The target is a DUF1330 domain-containing protein.

Target sequence: MLLGCLTSIFEVIHISIKTEKNLEETKKVPKGYWINHVEEIIDQEAFNRYVTKVNALIERGEFKMIAIGPVAKTQIGAKDMQFAAVAEFETFEKAMSFKSHPDYIDALNELGADEIMSVKRTSCVVSG

Starting nanobody, numbered sequentially along the chain: EVQLVESGGGLVQAGGSLRLSCVASGITDGLLFMAWYRQPPGNERDWVATIAFTLPNYADSVKGRFTVSRDNAKNTLYLQMNSLEPEDTATYYCWDLLRDIWGQGTLVTVSS

Computed backbone of the complex, before any changes:
């Protein structure tokens, strides 16, 4: 009878370890996402220089594109967008702060002091 | 002025391979958002592959057989086509998505 209780205790400990391990796996730091829509490119050459610098950030692994391309269909909305992109950052914190990253600011400088003169777009950050 | 010129098309037997090239002129900032489309005889243009930054995507009918790549030093987009089938017979076009510029196309004929 007491040996059966010890066996049950080991099973409870084993189950608790599995549950704690599963909880740790499900509590991984959430990823972050930039959801971008480009309405209009006004200065194509400035935008291309911006994109080239953004490409360098992608190549060195600062974030990755998980969806990008011309908008196939506007389902609901007041405006048709030309392009959309979803960027994935390894952490939500990085996604929230990356617009202030010095190298991203360097890319933004290609669009000029007033970005609206080069490209009309929206961007938001969400947690994974 | 930006222009795109495809080449590398031709006649190939089923099971064979071809590599298409799309050379861009008038570009100094690379080919970062590019696509391949094809137009079978008597049909509409169909999407084949896209490469945006480092992210390639493929139509289901070509996955595992076709590979899109680019060499920015040469301003050239490639489409490597392996295990070709007669259904791959089409005129192949490259498209610069950002600039909305199409090439003139290169014909690929896959015979039985």

All structures, and each edit's effect on binding, are computed rather than measured.

## Design 1: L32→F

In the binder's CDR1, L32 rests against target helix residues V51, T52 and N55. L32→F is predicted to stabilize the complex relative to the starting design and is carried forward. Phenylalanine touches the same residues, so the gain probably comes from a broader side chain covering this helical surface more fully.

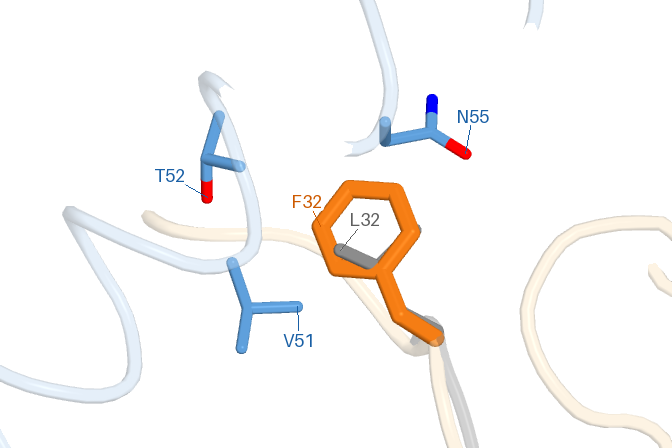
L32→F beside target V51, T52 and N55, with the old side chain gray, the new one orange and target residues blue. Throughout, dashed lines are the polar contacts of just the one model drawn; the text goes by what most predictions agree on, which may be fewer bonds.

## Design 2: L97→H

L97→H replaces a CDR3 leucine that contacts target strand residues P70 and F83. The edit is predicted to destabilize the complex compared with the best design so far and is dropped. Histidine keeps both neighbors, but its polar ring may be a poor match for their nonpolar surfaces.

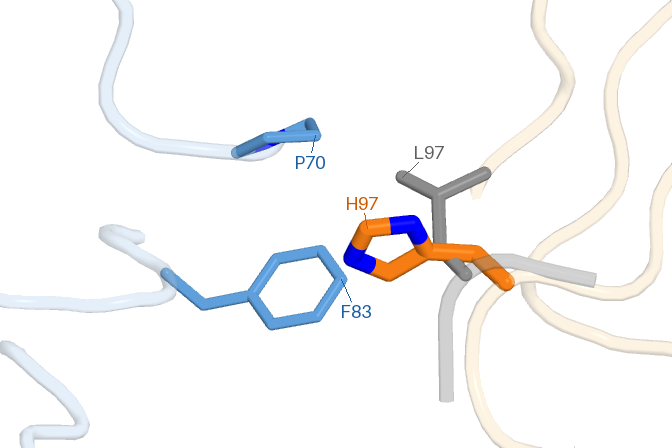
L97→H beside target P70 and F83.

## Design 3: L97→F

L97→F changes the same leucine, next to target P70 and F83. This is predicted to stabilize the complex greatly, and F97 joins F32 in the best design so far. The ring retains both contacts and reaches target G69. Elsewhere, binder W95 now meets target P70, and binder L98 meets target N48. A flat, nonpolar ring plausibly suits the proline and exposed glycine backbone, helping the surrounding loop settle.

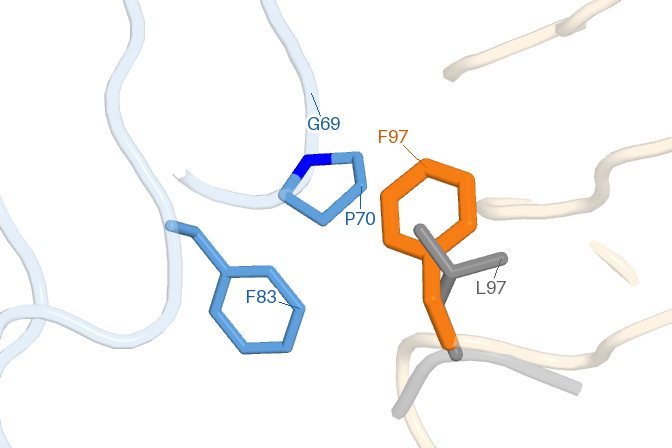
L97→F with target G69, P70 and F83.

## Design 4: F53→W, T54→L, N57→T

F53→W, T54→L and N57→T all lie in CDR2. F53 sits between target helix residues V51, V54, N55 and I58 and strand residues M65 and I68. T54 only grazes target N55, I58 and E59, while N57 makes no consistent contact.

Together the edits are predicted to stabilize the complex, and all are kept. W53 preserves the old contacts and adds a hydrogen bond to the backbone of target V51. L54 lies against target I58 and E59, and T57 still has no lasting partner. Added nonpolar coverage or the hydrogen bond could contribute, but no single edit can be credited.

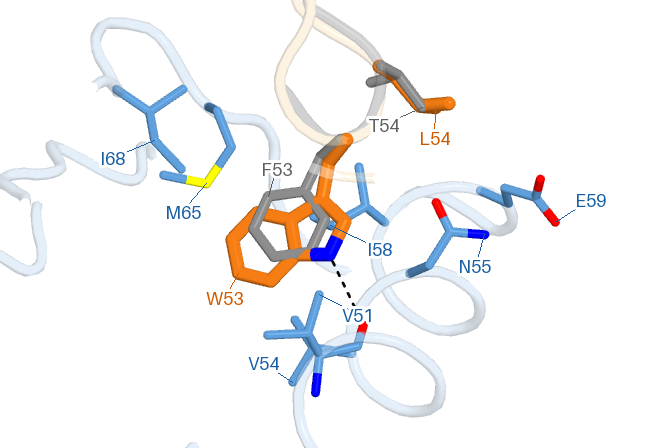
F53→W and T54→L among target V51, V54, N55, I58, E59, M65 and I68.

## Design 5: D29→L, L98→I, R99→L

This design combines D29→L in CDR1 with L98→I and R99→L in CDR3. D29 hydrogen-bonds to target T52 and touches N48 and R49, though it lies near the like-charged E45. Binder L98 contacts target F47, N48 and V51, and its backbone hydrogen-bonds to Q44. Binder R99 skims target Q44 and N48.

The combination is predicted to destabilize the complex strongly and is discarded. L29 retains only target N48, I98 shifts to target I41 and F83 with a backbone hydrogen bond to Q82, and L99 rests on target Q44. Lost helix contacts may outweigh any relief of charge repulsion, although the edits cannot be separated.

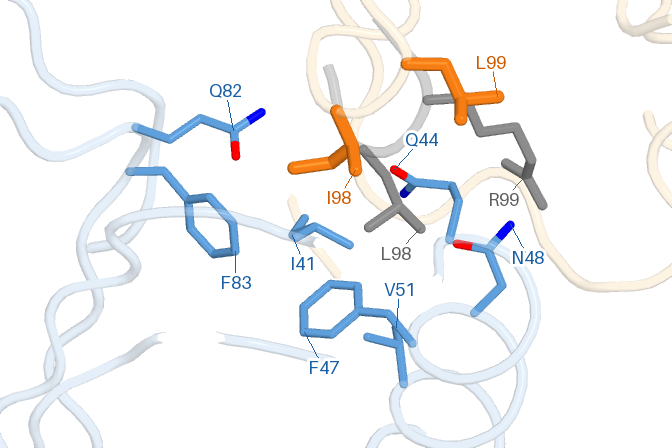
L98→I and R99→L near target I41, Q44, F47, N48, V51, Q82 and F83.

## Design 6: F97→Y

F97→Y adds a hydroxyl to the ring that covers target G69, P70 and F83. A large destabilization is predicted, so F97 stays. Tyrosine keeps P70 and F83 but loses G69, and binder D29 now bonds to target T52 through its backbone instead of its side chain. The hydroxyl may be hard to accommodate in this nonpolar patch, nudging the binder out of position.

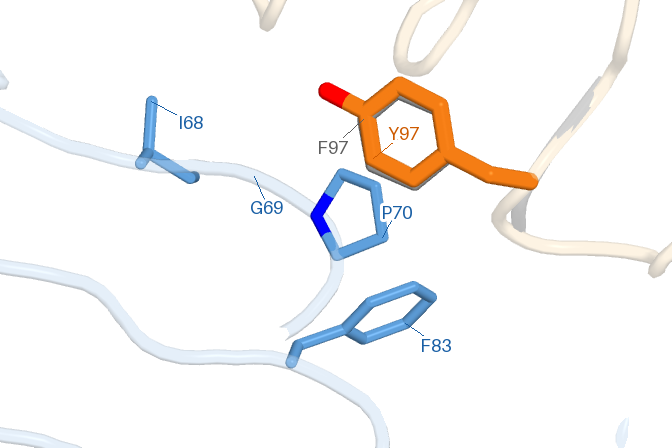
F97→Y beside target I68, G69, P70 and F83.

## Design 7: W53→Y

W53→Y replaces the tryptophan that contacts target V51, V54, N55, I58, M65 and I68 and hydrogen-bonds to the V51 backbone. Predicted stability is essentially unchanged, and W53 is retained. Tyrosine reaches the same residues without that bond, suggesting that aromatic packing matters more here than the bond does.

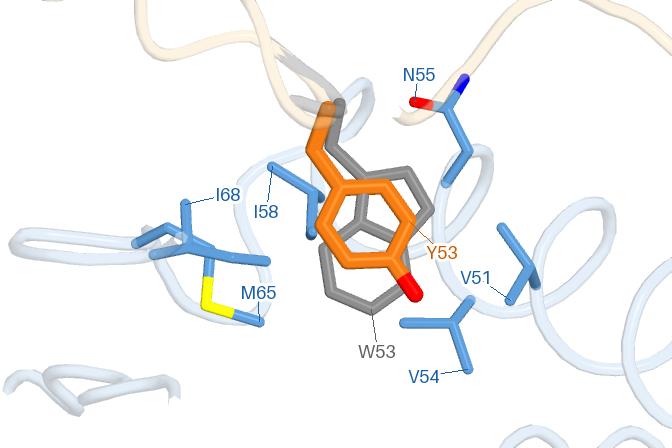
W53→Y among target V51, V54, N55, I58, M65 and I68.

## Design 8: L98→F

L98→F enlarges the residue that lies against target F47, N48 and V51 and bonds through its backbone to Q44. The edit is predicted to destabilize the complex severely and is not kept. The binder can no longer be placed reliably, so its new contacts are unknown. The ring may be too bulky for the space leucine occupies.

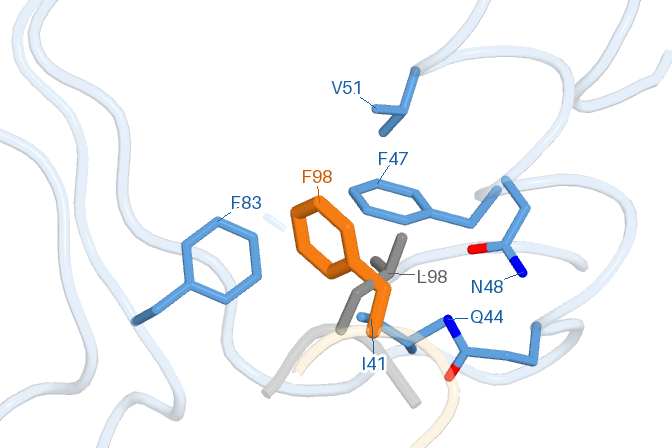
L98→F near target Q44, F47, N48 and V51.

## Design 9: F33→V

F33→V shortens a CDR1 side chain that bridges target V51 on the helix and I68 on the strand. The complex is predicted to be greatly destabilized, and F33 remains. No dependable arrangement emerges for the variant, but valine is plausibly too short to span that gap.

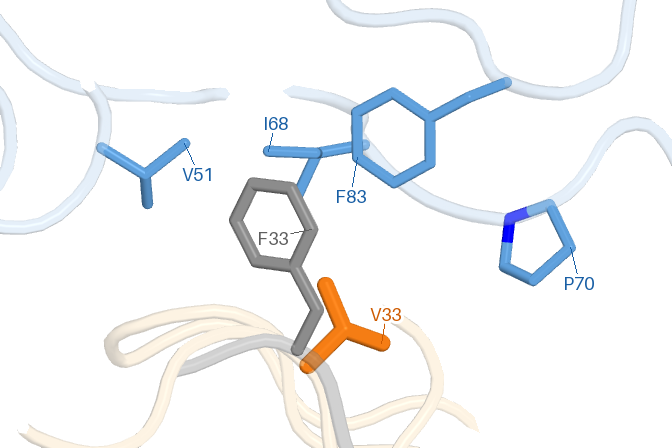
F33→V with target V51, I68, P70 and F83.

## Design 10: F33→W, L98→F, R99→K

F33→W and L98→F enlarge residues touching target V51 and I68, and target F47, N48 and V51, respectively. R99→K preserves a positive charge at the fringe of target Q44 and N48. The set is predicted to destabilize the complex sharply and is dropped. Its binding geometry is uncertain. Because L98→F was already damaging alone, this says little about the other edits.

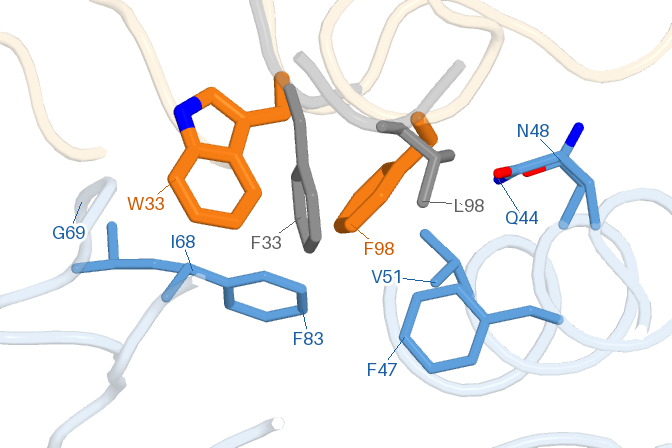
L98→F and F33→W near target F47, N48, V51 and I68.

## Design 11: F33→T

F33→T puts a small, polar residue in place of the ring between target V51 and I68. It is predicted to destabilize the complex heavily and is rejected. The modelled placement is too uncertain to assign contacts. Threonine resembles valine in shape, so their shared outcome suggests that losing the large ring matters more than polarity.

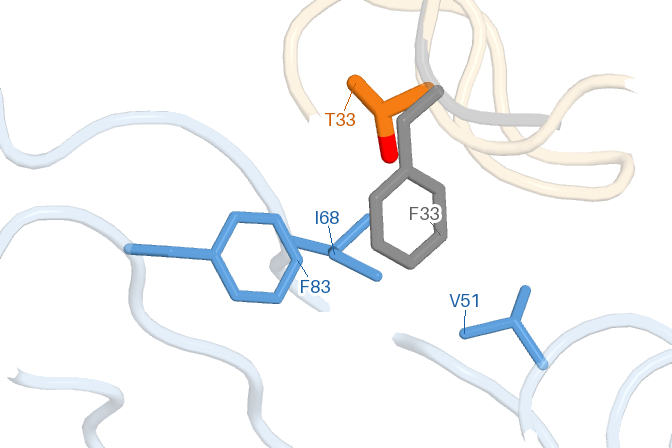
F33→T beside target V51, I68 and F83.

## Design 12: L98→R

L98→R introduces a charge where leucine meets target F47, N48 and V51. Strong destabilization is predicted, and L98 stays. Arginine keeps those neighbors and hydrogen-bonds to N48, but the backbone bond to target Q44 disappears. Binder D29 switches its hydrogen bond from target T52 to N48, and binder R99 settles against target Q44. The new bonds probably fail to repay the cost of fitting a long, charged side chain against a largely nonpolar surface.

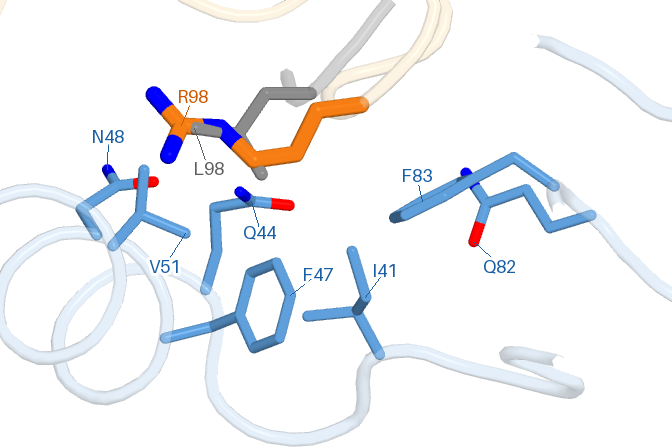
L98→R near target Q44, F47, N48 and V51.

## Design 13: T28→Y, F33→L, F97→L

T28→Y alters a CDR1 residue that only brushes target E45. F33→L removes the ring on target V51 and I68, and F97→L removes the one on target G69, P70 and F83. These edits are predicted to destabilize the complex greatly, and none is kept. Without a trustworthy structure, contacts cannot explain the result. Losing both rings is a likely cause, though no edit is isolated here.

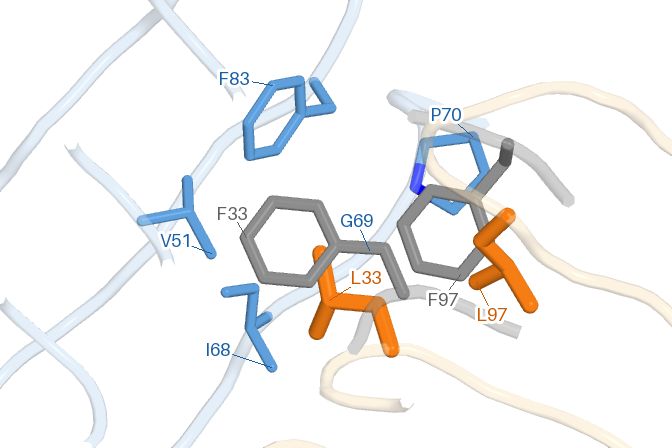
F97→L and F33→L with target V51, I68, G69, P70 and F83.

## Design 14: W53→M

W53→M substitutes a flexible chain for the ring lodged between the target helix and strand residues M65 and I68. The predicted destabilization is large, so W53 remains. Methionine touches the same residues but lacks the hydrogen bond to target V51. Binder D29 loses its bond to target T52, and binder L98 slides from target N48 and V51 to I41 and F83. Since tyrosine is tolerated without the V51 bond, the likelier problem is the loss of a rigid ring that holds the binder in register.

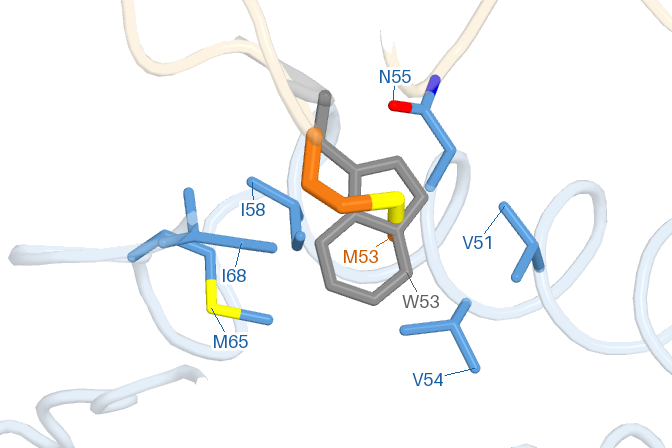
W53→M among target V51, V54, N55, I58, M65 and I68.

## Design 15: W53→R

W53→R places a charge where tryptophan contacts mostly nonpolar target residues, including V51, V54, I58, M65 and I68. The edit is predicted to destabilize the complex severely and is discarded. How this variant would sit is unresolved, but burying arginine without a countercharge is expected to be costly.

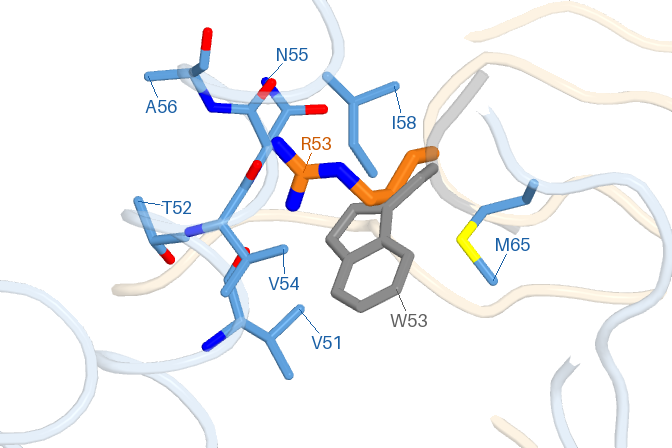
W53→R, laid onto the earlier design's pose, near target V51, V54, N55, I58 and M65.

## Design 16: F97→L

F97→L restores the original leucine in place of the ring on target G69, P70 and F83. The reversal is predicted to destabilize the complex strongly, and F97 is kept. No reliable contacts can be assigned. The result mirrors design 3 and suggests that the CDR2 edits cannot compensate for losing this ring.

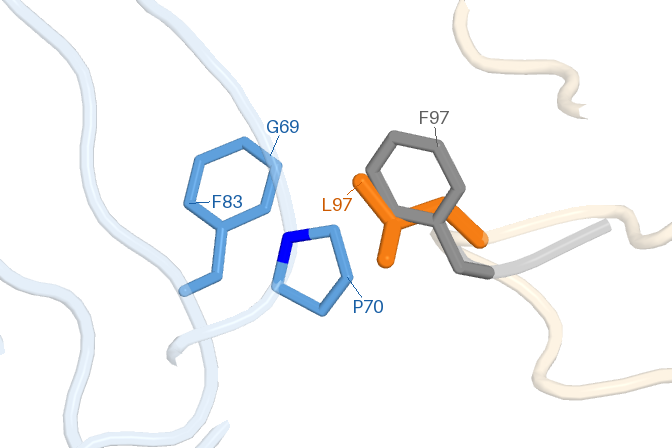
F97→L beside target G69, P70 and F83.

## Design 17: D29→S, A52→W, F97→Y

D29→S shortens the residue that bonds to target T52 and touches N48 and R49. A52→W enlarges a CDR2 alanine against target I68, and F97→Y modifies the ring on target G69, P70 and F83. The design is predicted to destabilize the complex substantially and is set aside. It yields no well-defined binding mode. Tryptophan might crowd I68, but F97→Y alone could account for so large a loss.

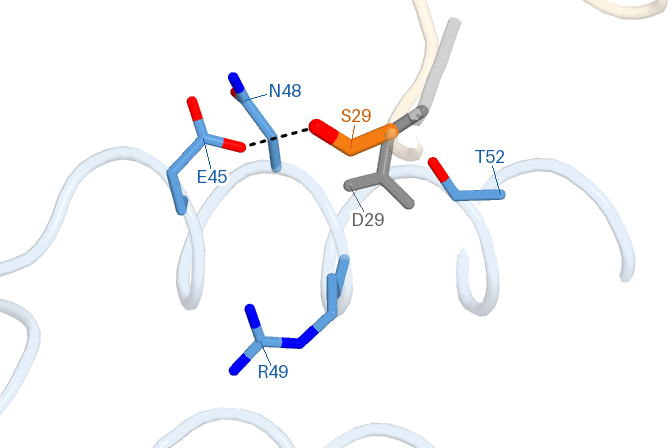
D29→S near target E45, N48, R49 and T52.

## Design 18: F32→I

F32→I exchanges the ring on target V51, T52 and N55 for a branched aliphatic side chain. This is predicted to destabilize the complex greatly, so F32 stays. Isoleucine keeps V51 and T52 but misses N55, while binder D29 loses its contact with target N48 and its bond to T52. Leucine and phenylalanine both reach N55, so branching close to the backbone may fit this helix poorly.

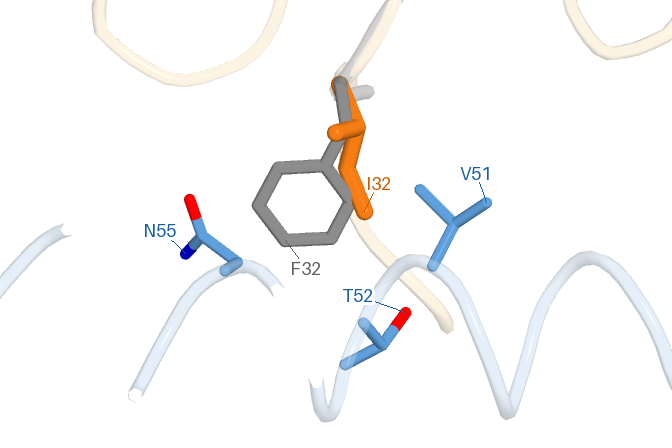
F32→I beside target V51, T52 and N55.

## Design 19: L55→I, F97→I, R99→Y

L55→I reshapes a CDR2 residue lying along target strand residues M65, I66, A67 and I68. F97→I removes the ring from target G69, P70 and F83, and R99→Y changes a residue in marginal contact with target Q44 and N48. Together they are predicted to destabilize the complex sharply and are dropped. The binder's position is too uncertain to interpret. Given the other results at position 97, losing phenylalanine is a plausible but unproven cause.

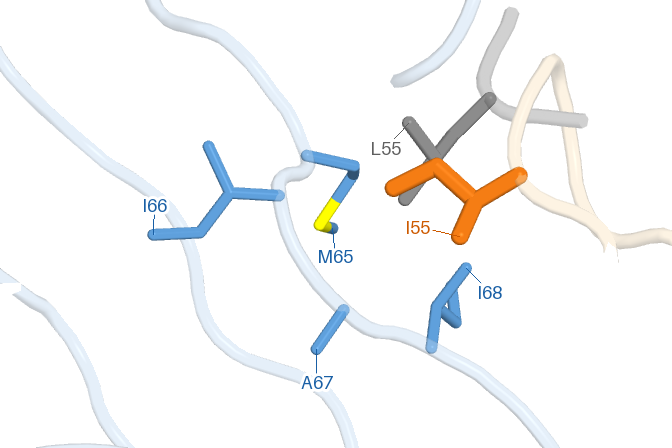
L55→I along target M65, I66, A67 and I68.

## Final design

The best design overall is design 4, which carries L32→F, F53→W, T54→L, N57→T and L97→F. Its interface is modelled with confidence, and its complex is predicted to be far more stable than the starting one.

Final sequence: EVQLVESGGGLVQAGGSLRLSCVASGITDGLFFMAWYRQPPGNERDWVATIAWLLPTYADSVKGRFTVSRDNAKNTLYLQMNSLEPEDTATYYCWDFLRDIWGQGTLVTVSS

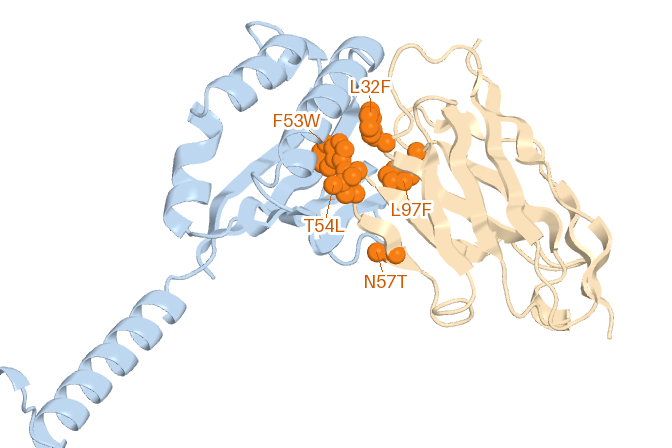
The whole final complex, with the target pale blue, the binder pale orange and side chains that differ from the start as orange spheres.

## What the target wants from a binder

The predictions favor a binder that covers the nonpolar surface between the target's helix and strands with closely fitting aromatic side chains. Phenylalanine is preferred at binder position 32, against target V51, T52 and N55; at 33, bridging target V51 and I68; and at 97, over target G69, P70 and F83. Binder position 53 favors a large ring between helix and strand, with tryptophan and tyrosine performing similarly.

Around this core, leucine is the best residue tried at binder position 98, beside target F47, N48 and V51. Binder A52, L54, L55 and W95 extend the packing, though their individual contributions are untested. The hydrogen bond from binder D29 to target T52 is lost or altered in several designs predicted to be less stable, and may mark a well-seated interface.

The predictions argue against small residues at binder position 33, isoleucine at 32, methionine or arginine at 53, leucine or polar rings at 97, and phenylalanine or arginine at 98. Throughout, they appear to favor matching shape and nonpolar character over adding hydrogen bonds.